Reshaping a nanobody against a mosquito cystatin domain

The surface this nanobody covers is mostly a face of beta strands, bordered by loops and helical residues, on a cystatin domain-containing protein from Anopheles. It mixes greasy side chains with charged ones and exposed backbone. Every structure and binding outcome here is computed, and none is measured.

Target: MAEEQQKEELCGGVQAEDDLQNPEHDKRITTALATTDGHAGKSYKMHSVTKQVVAGMKYVYIISFESDDSDQKYMISVWERPWLKDPAEAQIITFKEYTPNE

Starting nanobody: QVQLVESGGGLVQAGGSLRLSCAASGSIFSNLYLGWYRQAPGKQREVVATSDINGRTYYADSVKGRFTISRDNDKNTVDLQMNNLKPEDTADYYCRAIDLGYPYGFGDYWGQGTQVTVSS

Numbering runs sequentially along each chain, without an antibody scheme. Each trial mutates the working design, the best so far. Mutated residues always belong to the binder, and the partners they touch belong to the target.

Problem: Trial 1 makes I53M, R56K, R96F and Y102S. Ile53 rests on Thr94 and Lys96, Arg56 hydrogen-bonds to Thr35, Arg96 forms a salt bridge with Glu89, and Tyr102 lies against Val60, Met75 and Tyr98. What does this set do to binding?

Solution: It greatly weakens predicted binding, leaving no reliable pose. Losing both a salt bridge and a ring's packing may be too much. The starting sequence remains the working design.

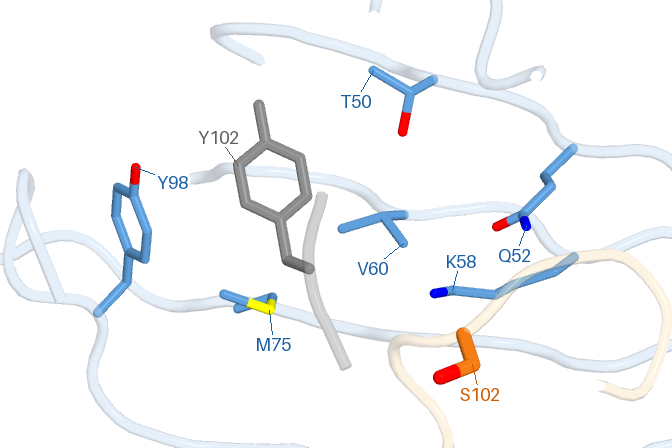
Y102S laid onto the earlier pose near Val60, Met75 and Tyr98, with the old side chain gray, the new one orange and target residues blue. Here and below, any dashes link polar atoms that lie close in one sampled model; a bond that most other predictions lack is treated as absent in the text.

Problem: Trial 2 combines R56K, L100E, Y102I and Y104K. Besides Arg56 and Tyr102, it replaces Leu100, which sits on Ser77 and Trp79, and Tyr104, which covers Cys11 and Val14. Is this a better binder?

Solution: No, it is predicted to be far worse, with no dependable placement. Charges probably suit these largely nonpolar contacts poorly.

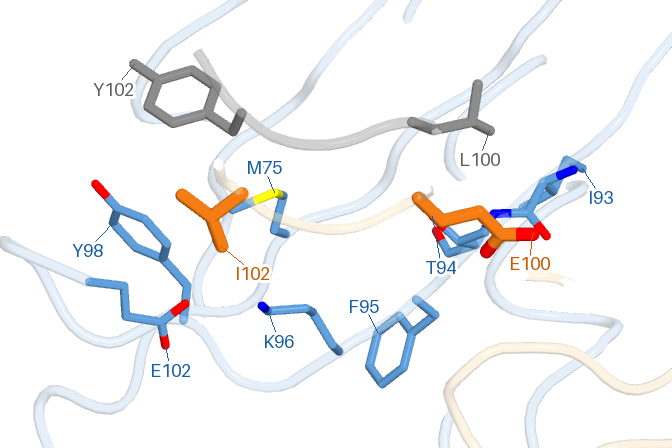
L100E and Y102I laid onto the earlier pose near Met75, Thr94 and Lys96.

Problem: Trial 3 tries I53L, L100R, F106V and D108F. Ile53 touches Thr94 and Lys96, while Leu100, Phe106 and Asp108 all meet Trp79. Does the variant bind less or more avidly?

Solution: Far less avidly, the model predicts, and its position is unresolved. Disturbing so much of the packing around the target's tryptophan is a plausible cause.

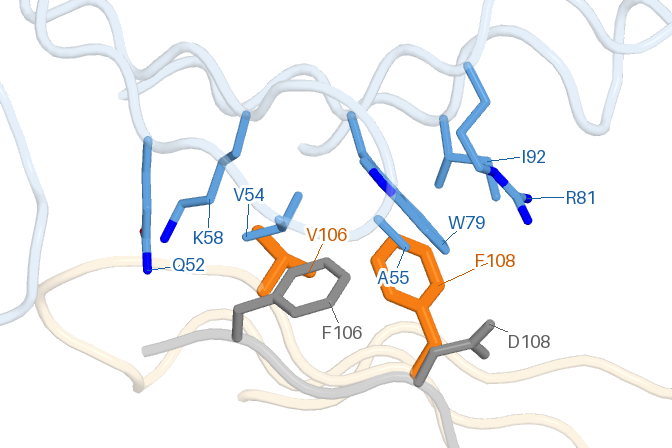
F106V and D108F laid onto the earlier pose near Val54, Trp79 and Arg81.

Problem: Trial 4 brings R56Y, G101N, Y104H and F106L. Arg56 bonds to Thr35, the Gly101 backbone to Lys58, and the Tyr104 backbone to Gln52, while Phe106 leans on Val54 and Trp79. Any binding penalty?

Solution: Yes, a large predicted penalty. No trustworthy complex emerges, so contacts cannot identify the cause.

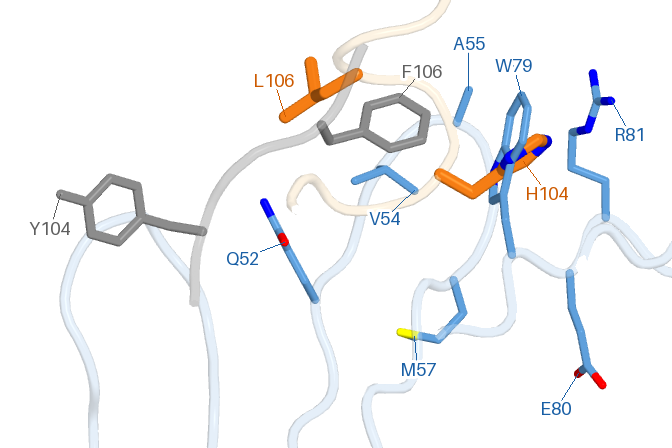
Y104H and F106L laid onto the earlier pose near Gln52, Val54 and Trp79.

Problem: Trial 5 pairs Y102F with Y104I, replacing the tyrosines over Val60 and Met75 and over Cys11 and Val14. In the model, does this tighten or loosen the complex?

Solution: It loosens the modelled complex severely, and the pose becomes uncertain. Y102F removes only a hydroxyl, so swapping a ring for branched isoleucine is the likelier culprit, though neither is tested alone.

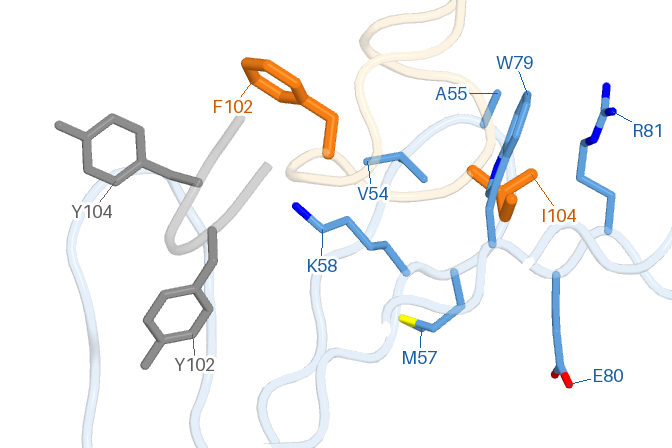
Y104I and Y102F laid onto the earlier pose near Val54, Lys58 and Trp79.

Problem: Trial 6 makes Y33D and G105S. Tyr33 rests against Ile92 and Thr94, and the Gly105 backbone bonds to Lys58. Help, hindrance or neither?

Solution: A help, by prediction, and both mutations enter the working design. Asp33 only brushes Ile93 and Thr94, while Ser105 keeps the backbone bond. Binder Leu100 gains contact with Lys58 and Ile92, although binder Tyr37 loses its bond to Glu89 and the tyrosines at 102 and 104 now touch only lightly. Removing the bulky ring at 33 may let the long CDR3 loop resettle, but the credit belongs to the pair.

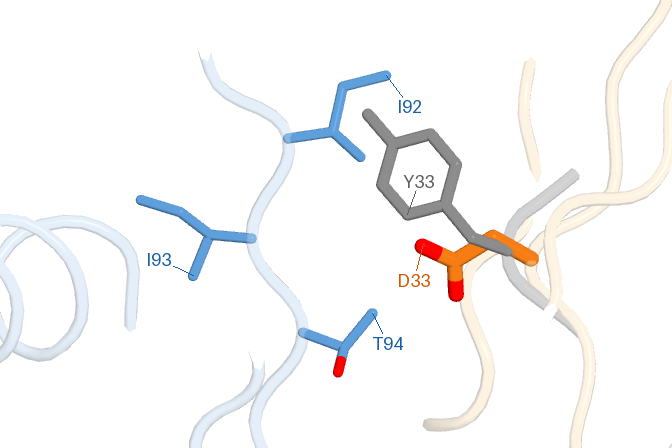
Y33D beside Ile92, Ile93 and Thr94.

Problem: Trial 7 combines I98F, Y102A, P103S and D108S. Ile98 nestles against Trp79 and Ile92, Asp108 meets Trp79, Tyr102 grazes Met75, and Pro103 skims Gln52, Lys58 and Val60. What happens to binding?

Solution: Predicted binding weakens sharply, with no credible pose. A ring at 98 might crowd the tryptophan, among other possibilities.

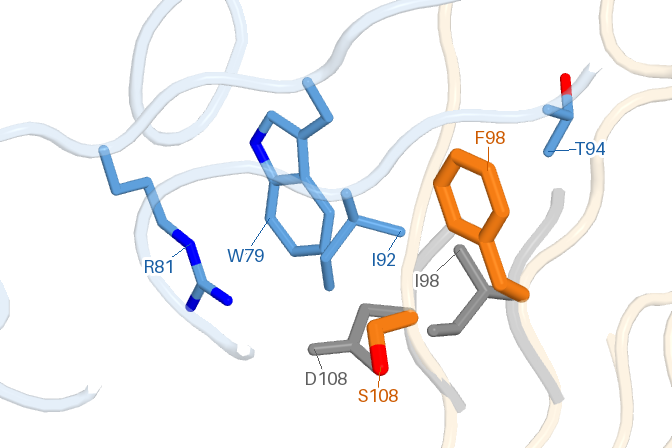
I98F and D108S laid onto the earlier pose near Trp79, Arg81 and Ile92.

Problem: Trial 8 tries R96Y and Y102F. Arg96 pairs with Glu89 despite the like charge of nearby Arg81, and Tyr102 grazes Met75. Do these make a better binder?

Solution: No, a worse one in the prediction, and it docks differently. Tyr96 just reaches Gly12, while Phe102 meets Leu10, Ala16 and Thr50 and bonds through its backbone to Ser48. The lost salt bridge may have helped set the binder's orientation.

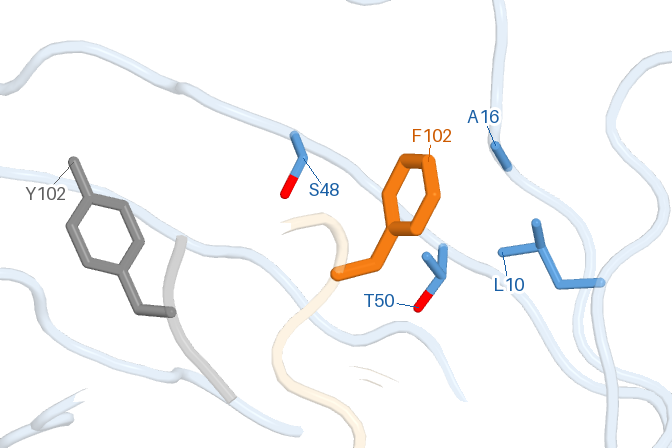
Y102F near Leu10, Ala16, Ser48 and Thr50, with the old binder laid onto the new pose.

Problem: Trial 9 makes G101S and F106P. Gly101 now lacks a steady partner, and Phe106 lies on Val54 and Trp79. Is binding less or more avid?

Solution: About equally avid, as modelled, so neither mutation is kept. Ser101 bonds through its backbone to Lys58, and Pro106 touches Val54, Lys58 and Trp79. Binder Asp108 gains a salt bridge with Arg81, but binder Ile98 leaves Trp79 and Leu100 loses its bond to Ser77. Gains and losses seem to cancel, and position 106 apparently need not be aromatic.

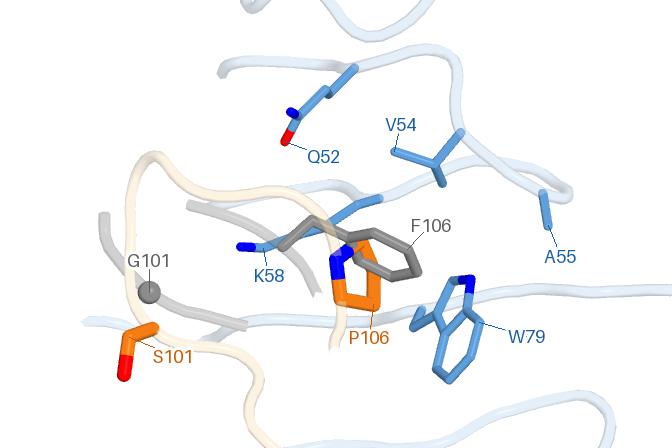
F106P and G101S near Val54, Lys58 and Trp79.

Problem: Trial 10 pairs S30R with Y102S. Ser30 has no lasting target contact, and Tyr102 grazes Met75. Any penalty?

Solution: None predicted, and no bonus either, so the working design stands. Arg30 finds no steady partner, and the Ser102 backbone bonds to Lys58. The ring at 102 appears dispensable in this design.

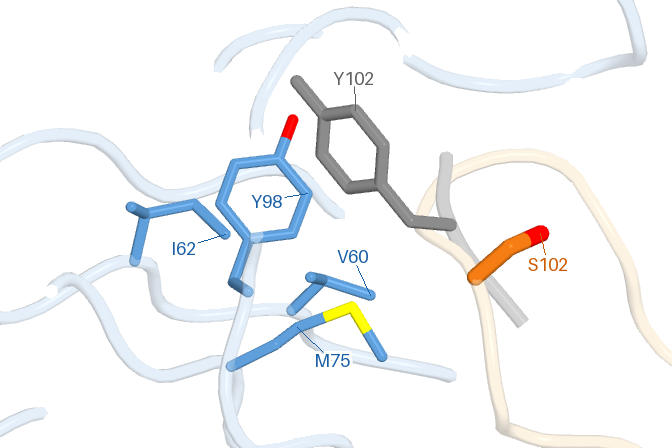
Y102S near Val60, Ile62, Met75 and Tyr98.

Problem: Trial 11 joins N54L to Y102S. Asn54 hydrogen-bonds to the backbone of Phe95, and Tyr102 again grazes Met75. Does the complex tighten or loosen?

Solution: The modelled complex loosens. Ser102 bonds to Lys58 as before, while Leu54 merely rests against Phe95. Since Y102S was tolerated in the previous trial, the likely cost is leucine's inability to hydrogen-bond with the target's strand.

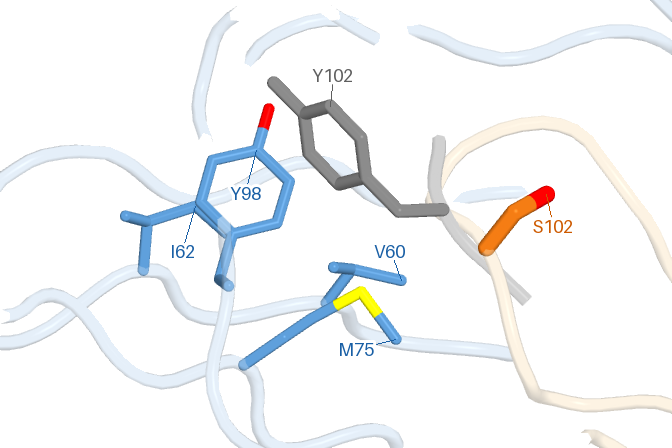
Y102S beside Val60, Ile62, Met75 and Tyr98.

Problem: Trial 12 brings R96H, I98L, S105W and F106E. Arg96 pairs with Glu89, Ile98 and Phe106 contact Trp79, and the Ser105 backbone bonds to Lys58. What is the verdict?

Solution: A major predicted hindrance, with no settled pose. Giving up the arginine while adding bulk and charge to the loop offers several possible causes.

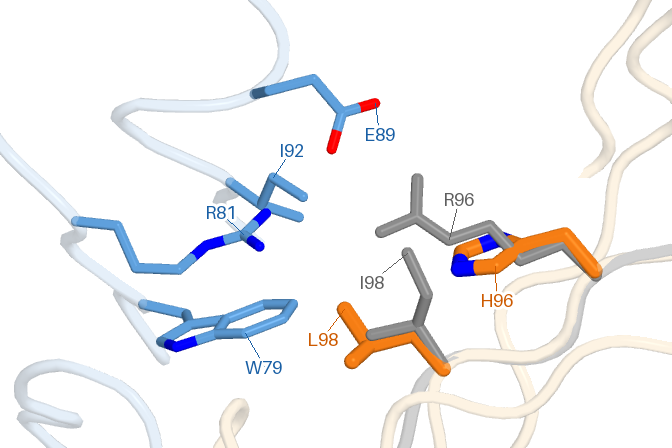
R96H and I98L laid onto the earlier pose near Trp79, Arg81, Glu89 and Ile92.

Problem: Trial 13 makes Y102I and F106E, replacing a light touch on Met75 and a ring against Val54 and Trp79. What does that do to binding?

Solution: Predicted binding falls steeply, and the binder cannot be placed reliably. Nonpolar proline was tolerated at 106, so a carboxylate against this greasy patch is suspect, though Ile102 may contribute.

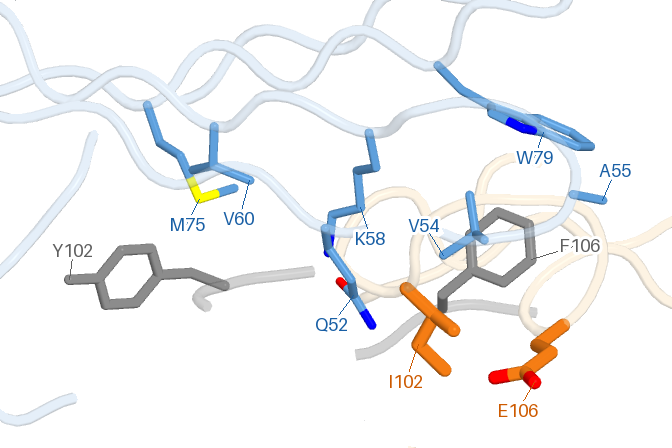
Y102I and F106E laid onto the earlier pose near Val54, Val60, Met75 and Trp79.

Problem: Trial 14 tries L100V, G101N, Y104P and D108Q. Leu100 contacts Lys58, Trp79, Ile92 and Thr94, Gly101 has no steady partner, Tyr104 skims Gln52 and Lys58, and Asp108 meets Trp79. Is the binder better?

Solution: No, far worse by prediction, without a convincing pose. Valine may be too short to span leucine's site, and proline may distort the loop.

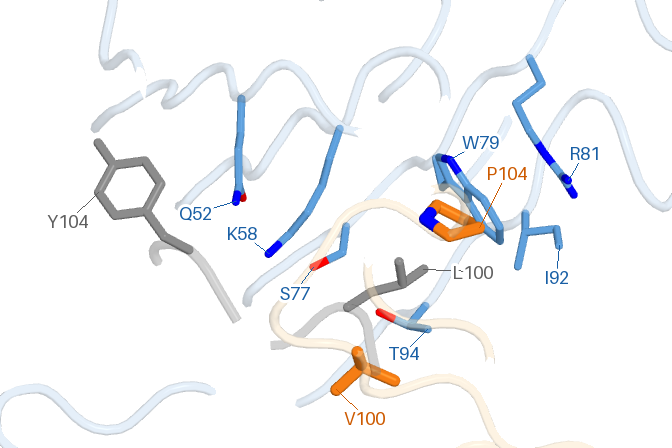
L100V and Y104P laid onto the earlier pose near Lys58, Trp79 and Ile92.

Problem: Trial 15 combines R56E, R96A, Y102I and Y104N. The arginines engage Thr35 and Glu89, and the tyrosines brush Met75, Gln52 and Lys58. Does it bind less or more avidly?

Solution: Much less avidly in the model, which finds no firm placement. Losing both arginines' polar links could explain it, though the tyrosines go too.

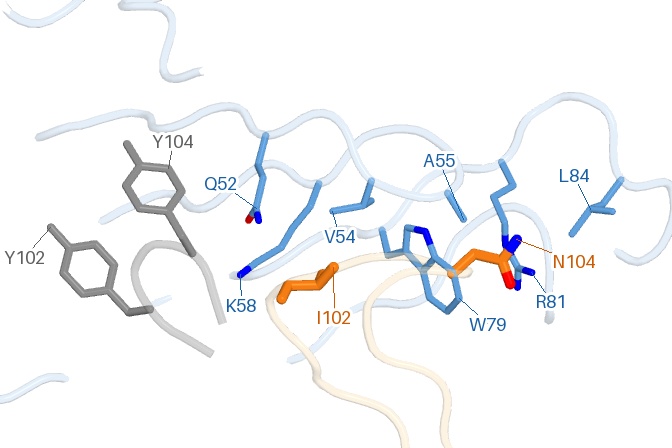
Y104N and Y102I laid onto the earlier pose near Gln52, Val54, Lys58 and Trp79.

Problem: Trial 16 makes N31D, G101A, Y102S and P103F. Asn31 grazes Lys96, Gly101 lacks a steady partner, Tyr102 brushes Met75, and Pro103 skims Gln52, Lys58 and Val60. Any binding penalty?

Solution: None; it is a predicted bonus, and all four join the working design. Asp31 forms a salt bridge with Lys96. Ala101 touches Thr94 and Lys96, bonding to the latter through its backbone, and the Ser102 backbone bonds to Lys58. Phe103 covers Thr50, Val60 and Met75, while binder Leu100 adds Ile93 and a backbone bond to Lys58. The ring at 103 seems to take over the greasy patch Tyr102 first occupied, but no mutation earns the credit alone.

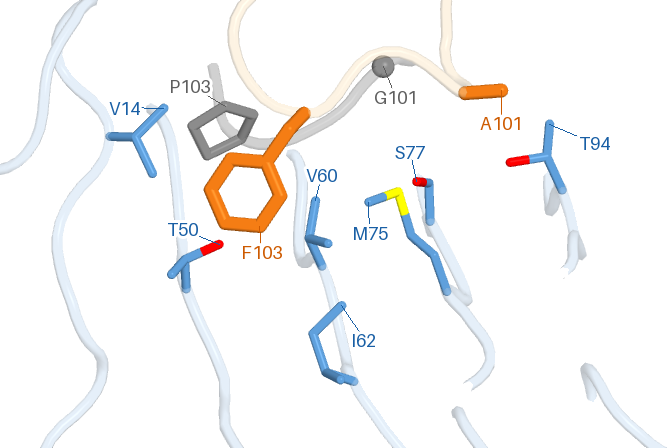
P103F and G101A near Thr50, Val60, Met75 and Thr94.

Problem: Trial 17 pairs L100P with S105R. Leu100 sits among Trp79, Ile92, Ile93 and Thr94, with backbone bonds to Lys58 and Ser77, and the Ser105 backbone also bonds to Lys58. Does the complex tighten or loosen?

Solution: It loosens drastically in the model, leaving no dependable pose. Proline lacks both a backbone NH and leucine's reach, and arginine may be repelled by Lys58.

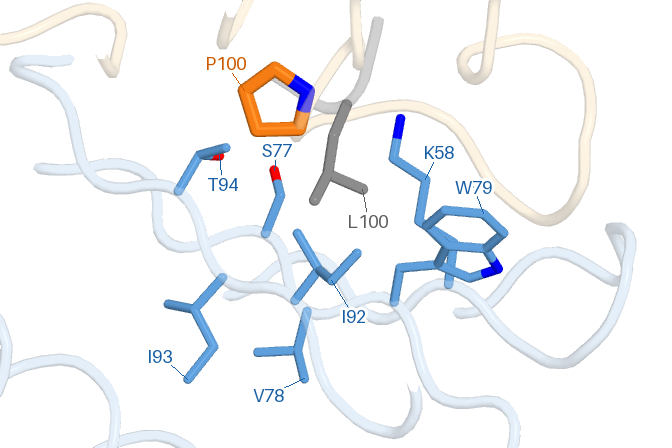
L100P laid onto the earlier pose near Lys58, Ser77, Trp79 and Ile92.

The best design overall comes from trial 16 and carries N31D, Y33D, G101A, Y102S, P103F and G105S. It is predicted to bind far better than the start, with moderate confidence in its interface.

Final nanobody: QVQLVESGGGLVQAGGSLRLSCAASGSIFSDLDLGWYRQAPGKQREVVATSDINGRTYYADSVKGRFTISRDNDKNTVDLQMNNLKPEDTADYYCRAIDLASFYSFGDYWGQGTQVTVSS

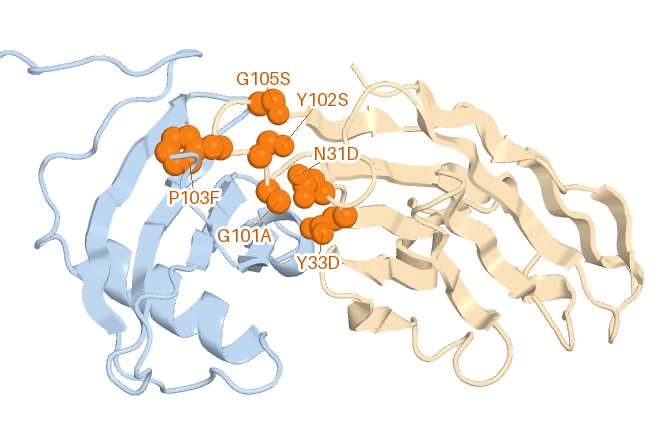
The final complex, with the target pale blue, the binder pale orange and side chains that differ from the start as orange spheres.

What does this target want? The predictions favor nonpolar binder side chains at Ile98, Leu100 and position 106 around the target's Trp79 and Ile92, with Asp108 alongside. They favor a ring at binder 103 over target Val60 and Met75, and keeping binder Tyr104 by target Cys11 and Val14. Small residues at binder 101, 102 and 105 suit a loop whose backbone bonds to target Lys58 and Lys96.

Around that core, the favored polar links run from binder Asp31 to target Lys96, binder Arg96 to target Glu89, and binder Asn54 and Arg56 to the target backbone at Phe95 and Thr35. The predictions discourage charge at binder 100 or 106, bulk at 105, and replacing Asn54, Arg96, Leu100 or Tyr104. Because mutations always come in groups, each of these preferences remains an inference.